Biochemist: The target is a DUF4332 domain-containing protein from Pseudomonadota, possibly a single domain of it: MKTRPPYKLSENRPFVTEKEWTWIKLAALNEDTIADLSGEDLHTRIEGVIELGRCRNLTSIARLARLPGVGTLTAQWLVRGGIGDVDTLRATAAETVCAQVNTALGYPVWGDEVVRQIAVLQSKIGA

The starting design is a 63-residue minibinder: SPPSAEVIARAFHLAKRLYDKTGGDLIAALELYDRLIEVAEQSPSPEEALRRIDEVAEEVLRQ

Modelled complex:
């Protein structure tokens, strides 16, 4: 019988569609450089071809994925759960972070093991 | 030589204009962008590159 490996915060999944990526590359940007921009700055650089709210999400995901041990799947789920920046992550109890992500996804993807991983991450980024 | 940041931004703008005019034809926009970069790479200065890419793009946008 196979057991599922526990979820790791390092999980990755592409977060930029092929069309979005095309426009971002034409603006001479990449995943690393969009992490340095606000969503408003990205939106301006690409002349609004991607909606502002989406630009905010893309830049937030890219920035959160810079955190130690945080992959792009985790970053996407954090943003979807309303945890859109490092300050919010630092200020929100680990149990609440996971509850918000689970609520946003509609089922309990993050259990007690992930709560512990979030708490460890929070201790590394300074509470 | 590689185009200046100003030339790249202009080529982006012109490709986006075609994208908007065509109701979202990404392939046409990419083809125009690539053509504009090629023209710019063959130009003797950034000022001439800007003039030439504007000229090429206006021909395409008229259609």
């Amino acid at each position: 019988m196979k057991t599922r490996p526990p979820y790791k915060l390092s999980e990755n999944r592409p977060f930029v569609t092929e069309k979005e990526w095309t426009w971002i590359k034409l603006a001479a940007l990449n995943e690393d450089t969009i992490a340095d921009l606000s969503g408003e700055d990205l939106h301006t650089r690409i002349e609004g071809v991607i909606e502002l709210g989406r630009c905010r999400n893309l830049t937030s995901i890219a920035r959160l994925a810079r955190l130690p041990g945080v992959g792009t799947l985790t970053a996407q789920w954090l943003v979807r759960g309303g945890i859109g920046d490092v300050d919010t992550l630092r200020a929100t109890a680990a149990e609440t972070v996971c509850a918000q992500v689970n609520t946003a996804l509609g089922y309990p993807v993050w259990g007690d093991e992930v709560v512990r991983q979030i708490a460890v991450l929070q201790s590394k980024i300074g509470a | 030589s590689p185009p200046s940041a100003e030339v790249i931004a202009r080529a982006f703008h012109l490709a986006k204009r075609l994208y908007d005019k065509t109701g979202g034809d990404l392939i046409a926009a990419l083809e125009l962008y690539d053509r504009l970069i090629e023209v710019a790479e063959q130009s003797p200065s950034p000022e001439e590159a800007l003039r030439r890419i504007d000229e090429v793009a206006e021909e395409v946008l008229r259609q």

Where do they meet?

Structural biologist: The target's site comprises Lys19, Thr22, Trp23, Lys25, Leu26, Ala27, Arg45 and Ile46 in helices, and Ala28, Glu47 and Val49 in loops. The binder faces it with Phe12, His13, Lys16 and Tyr19 from helix 1, and its own Leu26, Leu30 and Tyr33 from helix 2. All structures and binding effects here are computed, not measured. Each step makes a replacement in the parent sequence, meaning the best design so far.

Biochemist: What's the verdict on histidine 13 to tyrosine?

Structural biologist: Unfavourable, with far weaker predicted binding. His13, on binder helix 1, rests against the target's Glu47 and hydrogen-bonds to it. With tyrosine, no reliable binding arrangement emerges. The longer side chain may be unable to put its polar group where the glutamate needs it.

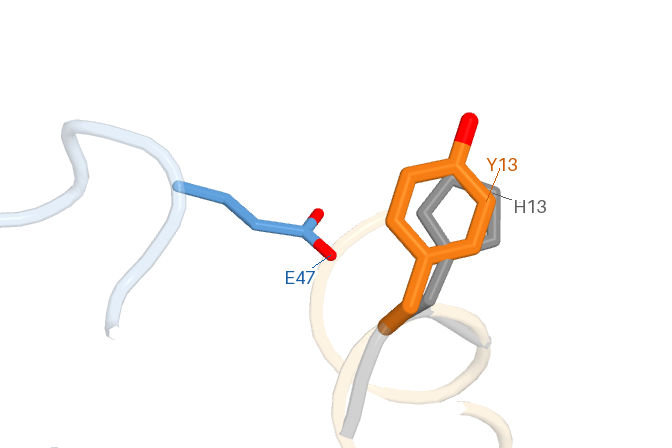
Histidine 13 to tyrosine, overlaid on the parent's pose, with the old side chain in gray, the new one in orange and target Glu47 in blue. These views use one predicted model apiece and draw its polar contacts as dashes; a bond that most other predictions lack is treated as absent in the text.

Biochemist: Should phenylalanine 12 to leucine be considered a gain-of-binding replacement?

Structural biologist: No, it is predicted to lose binding heavily. Phe12 reaches from helix 1 into a largely hydrophobic patch formed by the target's Trp23, Leu26, Ala27, Ile46 and Glu47. The leucine variant cannot be placed with confidence, which suggests that hydrophobicity alone does not substitute for the flat ring.

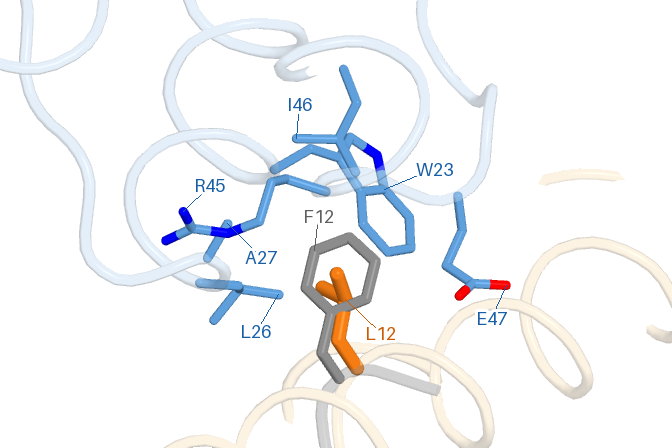
Phenylalanine 12 to leucine, with target Trp23, Leu26, Ala27, Ile46 and Glu47.

Biochemist: How does leucine 26 to arginine affect the binder's affinity?

Structural biologist: Computed affinity decreases sharply. The binder's Leu26, on helix 2, lies against the target's Lys19, Thr22 and Trp23. Arginine leaves the complex uncertain, perhaps because it puts a long, positively charged side chain into a snug space beside a target lysine.

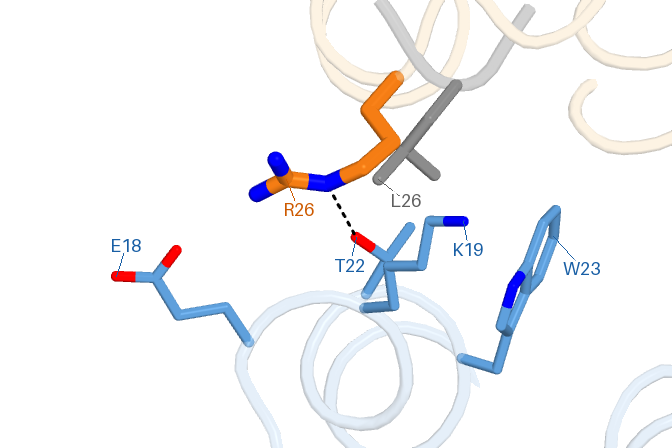
Binder leucine 26 to arginine, with target Glu18, Lys19, Thr22 and Trp23.

Biochemist: Would phenylalanine 12 to glutamate leave binding unaffected?

Structural biologist: No, predicted binding drops steeply, and the variant has no dependable docking position. Replacing the ring with a carboxylate would probably mean burying a charge against the target's Trp23 and Leu26, near the like charge of its Glu47.

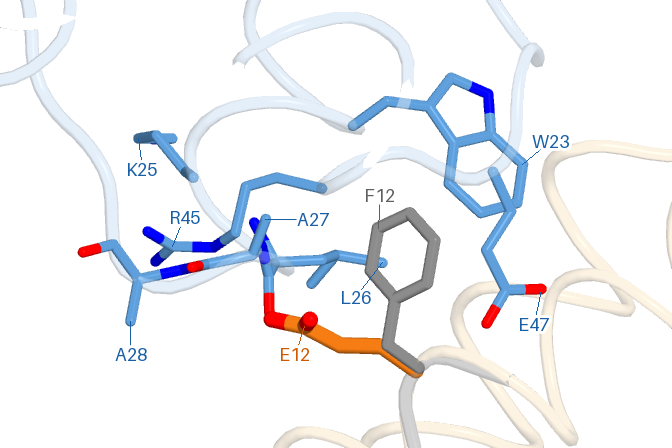
Phenylalanine 12 to glutamate, overlaid on the parent's pose, with target Trp23, Leu26, Ala27 and Glu47.

Biochemist: For phenylalanine 12 to isoleucine, which way does binding move?

Structural biologist: Downward: modelled binding deteriorates greatly. The pose is too uncertain to read new contacts from. Isoleucine is shorter and branches near the backbone, so it may fail to span the target from Trp23 to Ile46 as the ring does.

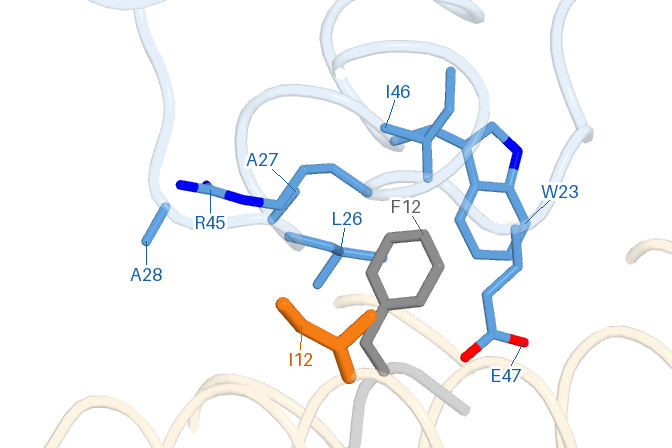
Phenylalanine 12 to isoleucine, with target Trp23, Leu26, Ala27, Ile46 and Glu47.

Biochemist: Is alanine 11 to methionine an improvement or a regression over the parent sequence?

Structural biologist: A predicted improvement. Neither residue at this helix 1 position keeps in steady touch with the target, so the contacts do not explain the gain. Met11 is carried forward into the parent sequence.

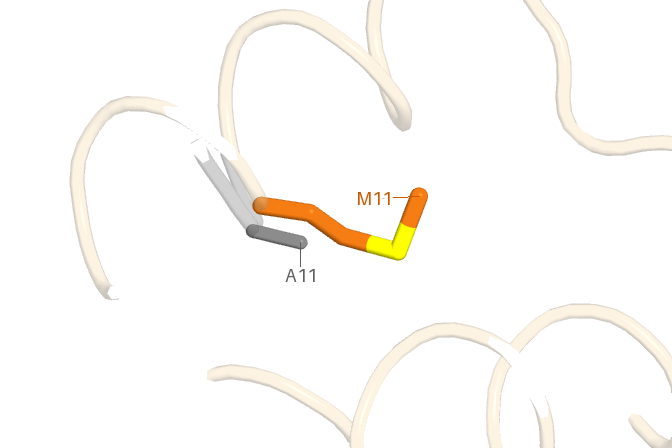
Alanine 11 to methionine, with no target residue close enough to be drawn.

Biochemist: What's the verdict on isoleucine 8 to tyrosine?

Structural biologist: Unfavourable, with weaker binding expected. In the current parent, Ile8 on helix 1 sits against the target's loop residue Ala28, whereas tyrosine finds no lasting partner. The binder's Tyr19 gains packing with the target's Lys19 and Val49, but the binder's Tyr33 loses its hydrogen bond to the backbone of target Leu26. The bulkier ring may shift how the binder sits.

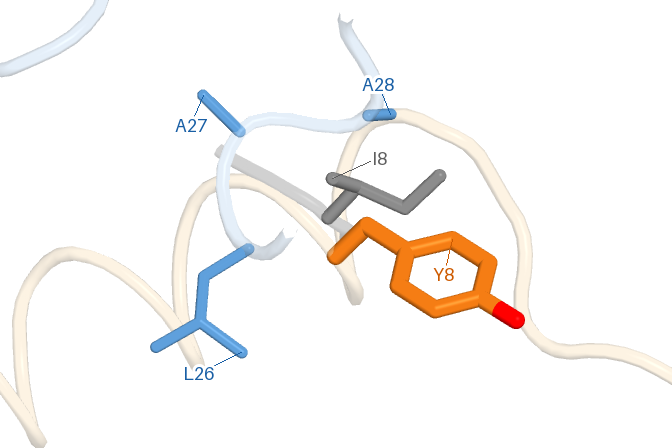
Isoleucine 8 to tyrosine, with target Leu26, Ala27 and Ala28.

Biochemist: Does alanine 15 to valine count as a gain of binding?

Structural biologist: No, the predicted effect is about neutral. Ala15, on helix 1, only grazes the target's Trp23, and valine packs against it properly. However, binder Lys16 loses contact with that tryptophan, binder Leu26 leaves target Thr22, and binder Tyr33 loses its hydrogen bond. The changes seem to cancel, and the parent keeps alanine.

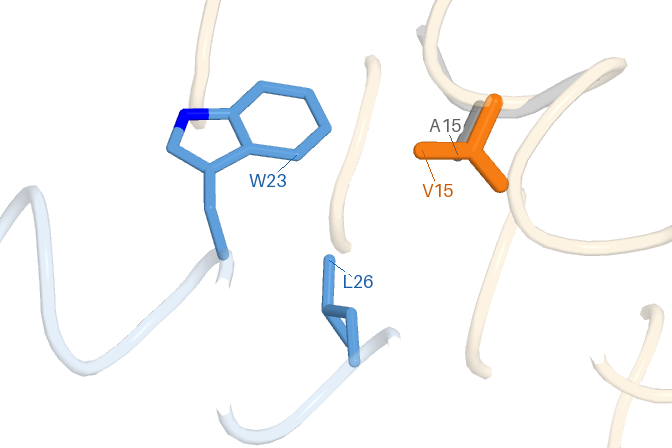
Alanine 15 to valine, with target Trp23 and Leu26.

Biochemist: Evaluate the effect of histidine 13 to isoleucine on affinity.

Structural biologist: Predicted affinity decreases greatly. Isoleucine still touches the target's Glu47, but its hydrocarbon side chain cannot form the hydrogen bond. Together with the tyrosine result, this suggests that the position needs a donor with the right reach.

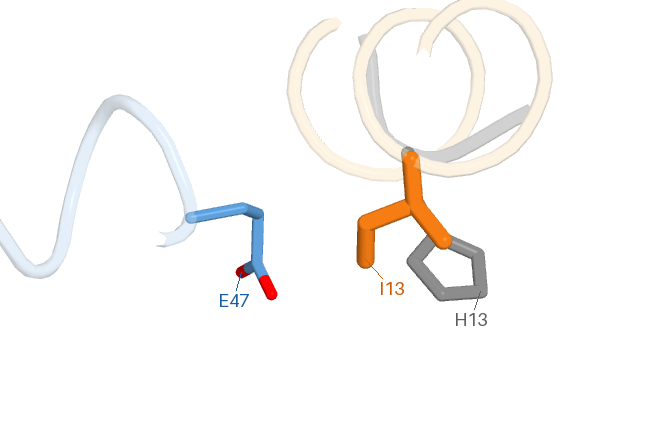
Histidine 13 to isoleucine, with target Glu47.

Biochemist: Is it true that phenylalanine 12 to tryptophan leaves binding unchanged?

Structural biologist: No, computed binding falls a long way, and no convincing complex forms. Tryptophan is aromatic too, but its double ring is probably too large for the space phenylalanine occupies among the target's Trp23, Leu26 and Ile46.

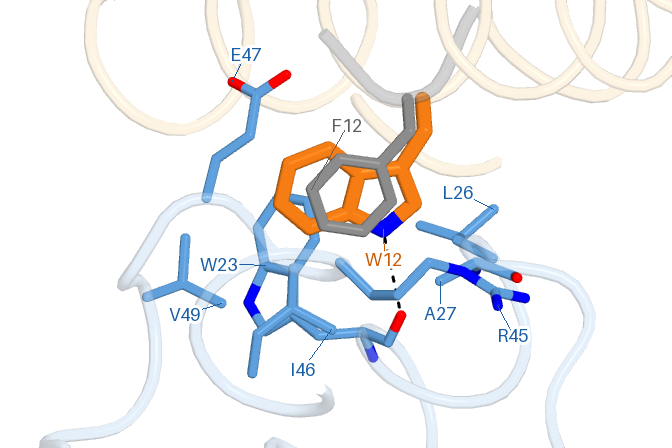
Phenylalanine 12 to tryptophan, with target Trp23, Leu26, Ala27, Ile46 and Glu47.

Biochemist: For leucine 30 to glutamate, what is the direction of any change?

Structural biologist: Upward: predicted binding improves. Leu30, on helix 2, lies against the target's Thr22 and Leu26. Glutamate trades that packing for a salt bridge with the target's Lys25, while the binder's Leu26 picks up contact with target Lys19 relative to the parent. A complementary charge apparently suits this spot better than a hydrocarbon. Glu30 joins Met11 in the parent sequence.

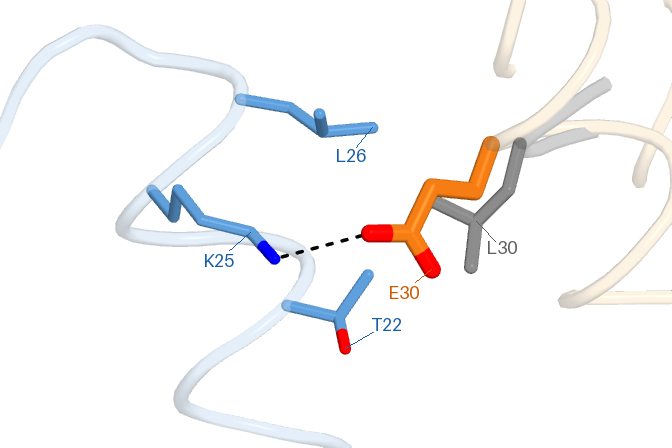
Leucine 30 to glutamate, with target Thr22, Lys25 and Leu26.

Biochemist: Is tyrosine 33 to asparagine an improvement or a regression?

Structural biologist: Neither; it is predicted to perform about on par. Tyr33, on helix 2, touches the target's Leu26 and hydrogen-bonds to its backbone. Asparagine keeps the contact without the bond, and binder Ile8 gains packing with target Ala27. That bond thus looks dispensable or easily offset. The parent retains tyrosine.

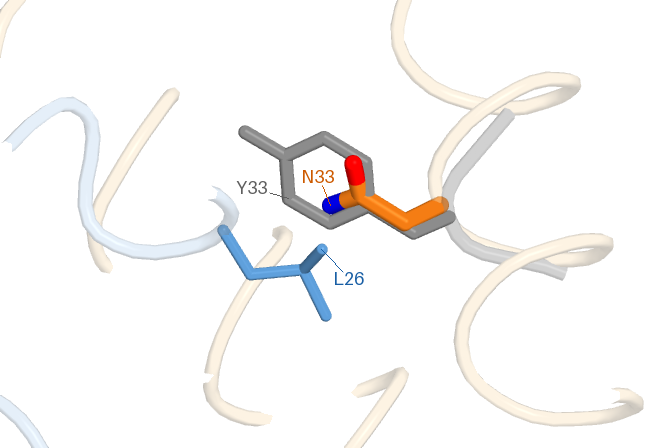
Tyrosine 33 to asparagine, with target Leu26.

Biochemist: What's the verdict on phenylalanine 12 to isoleucine, now alongside Met11 and Glu30?

Structural biologist: Unfavourable, with much weaker modelled binding. This time the contacts can be read: isoleucine meets the target's Trp23, Leu26 and Ala27 but misses Ile46 and Glu47. The binder's Ala15 and Ala29 settle against target Trp23, while binder Ile8 loses target Ala28. This supports the idea that the phenyl ring matters because it bridges both sides of the patch.

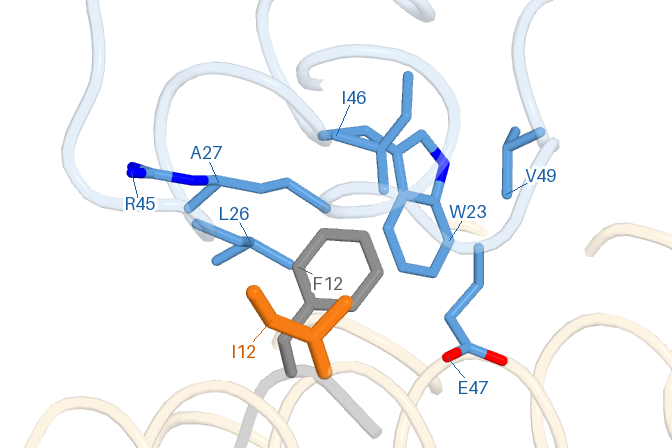
Phenylalanine 12 to isoleucine, with target Trp23, Leu26, Ala27, Ile46, Glu47 and Val49.

Biochemist: Should the binder's leucine 26 to phenylalanine be considered a gain of binding?

Structural biologist: No, a large loss is predicted. Leucine fits against the target's Lys19, Thr22 and Trp23, whereas phenylalanine, although bigger, only brushes Thr22 and Trp23. Since arginine also fares badly, leucine's compact, branched shape seems to matter.

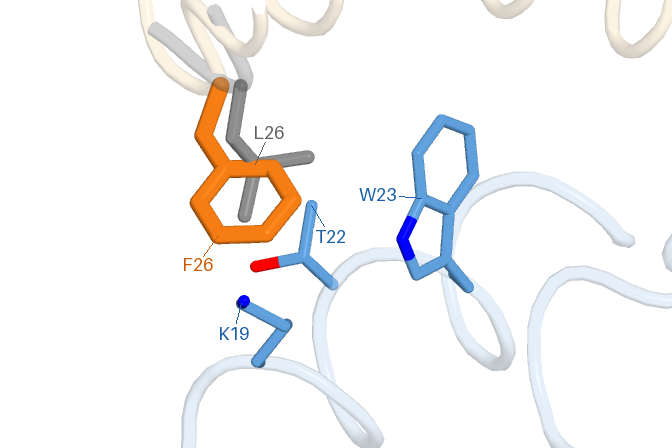
Binder leucine 26 to phenylalanine, with target Lys19, Thr22 and Trp23.

Biochemist: What does alanine 29 to leucine do to affinity?

Structural biologist: Expected affinity decreases sharply. Ala29, on helix 2, scarcely reaches the target's Trp23, while leucine presses against both that residue and target Leu26. But the binder's own Leu26 loses its contacts with target Lys19 and Trp23. The added bulk may displace a more valuable neighbour.

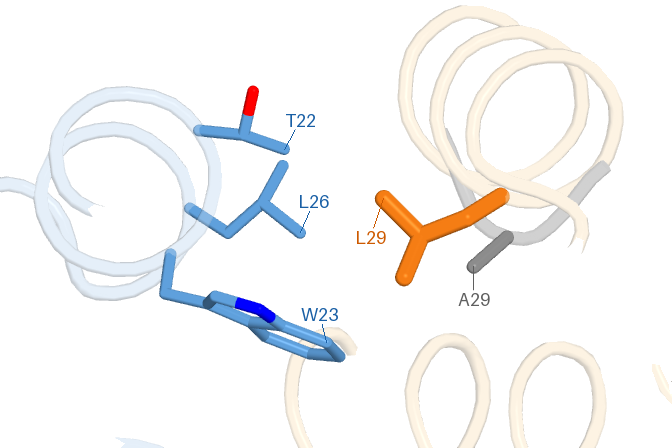
Alanine 29 to leucine, with target Thr22, Trp23 and Leu26.

Biochemist: Would lysine 16 to alanine leave binding unaffected?

Structural biologist: No, predicted binding drops severely. In the parent, Lys16 extends from helix 1 along the target's Trp23, Glu47 and Val49; with alanine there is no trustworthy pose. A methyl group presumably cannot replace lysine's long hydrocarbon stem, and losing the positive charge near Glu47 may add to the cost.

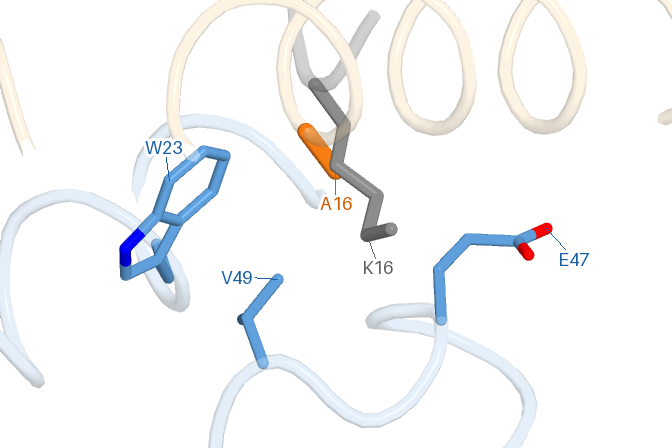
Lysine 16 to alanine, with target Trp23, Glu47 and Val49.

Biochemist: For phenylalanine 12 to asparagine, which way does binding go?

Structural biologist: Downward: computed binding deteriorates greatly, and the binder's placement is unresolved. A small polar amide is probably a poor match for the nonpolar surface that the ring covers on the target's Trp23, Leu26, Ala27 and Ile46.

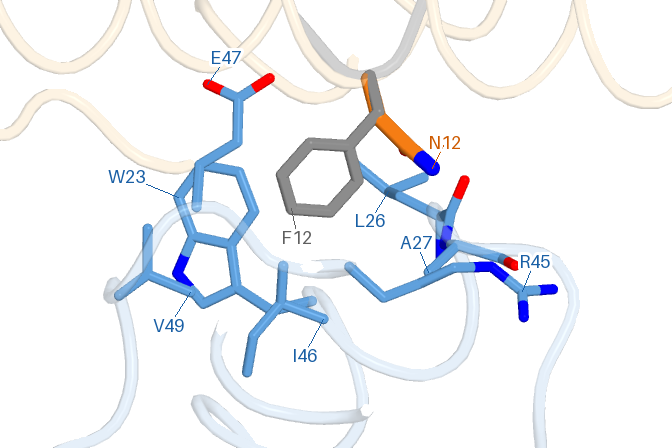
Phenylalanine 12 to asparagine, overlaid on the parent's pose, with target Trp23, Leu26, Ala27, Ile46 and Glu47.

Biochemist: Which design is best overall?

Structural biologist: The one carrying alanine 11 to methionine and leucine 30 to glutamate: SPPSAEVIARMFHLAKRLYDKTGGDLIAAEELYDRLIEVAEQSPSPEEALRRIDEVAEEVLRQ

It is predicted to bind far better than the starting design, and its interface is modelled with confidence.

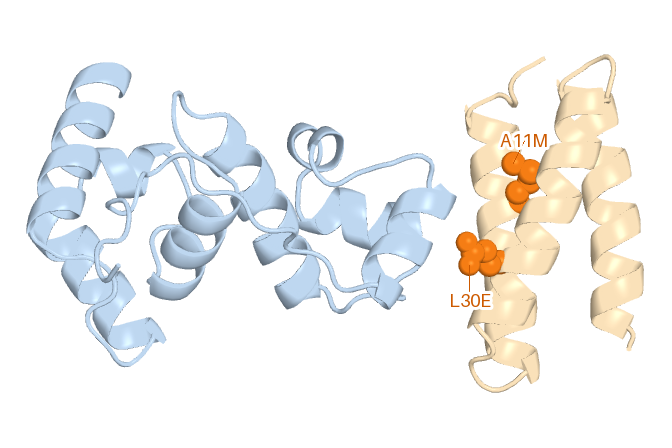
The final complex, with the target in pale blue, the binder in pale orange and the changed side chains, Met11 and Glu30, as orange spheres.

Biochemist: So what does this target want from a binder?

Structural biologist: The predictions favour closely fitted packing around the target's Trp23, with polar partners on either side. On binder helix 1, that means phenylalanine at 12 to span the hydrophobic patch, histidine at 13 to hydrogen-bond with target Glu47, and a long lysine at 16 to lie along target Trp23, Glu47 and Val49. Isoleucine is preferred to tyrosine at 8, and methionine to alanine at 11, though Met11 has no steady contact. On helix 2, they favour leucine at 26, a small alanine at 29, and glutamate at 30 to pair with target Lys25. The binder's Tyr19 rests on target Trp23 and hydrogen-bonds to target Lys19 in the final model, but no step tests its importance.

Valine at 15 and asparagine at 33 are tolerated without predicted benefit. The predictions argue against aliphatic, polar or larger residues at 12, giving up histidine's hydrogen bond at 13, trimming 16 to alanine, and adding bulk at 26 or 29. A new contact appears to be worth little here if it costs a neighbouring side chain its fit.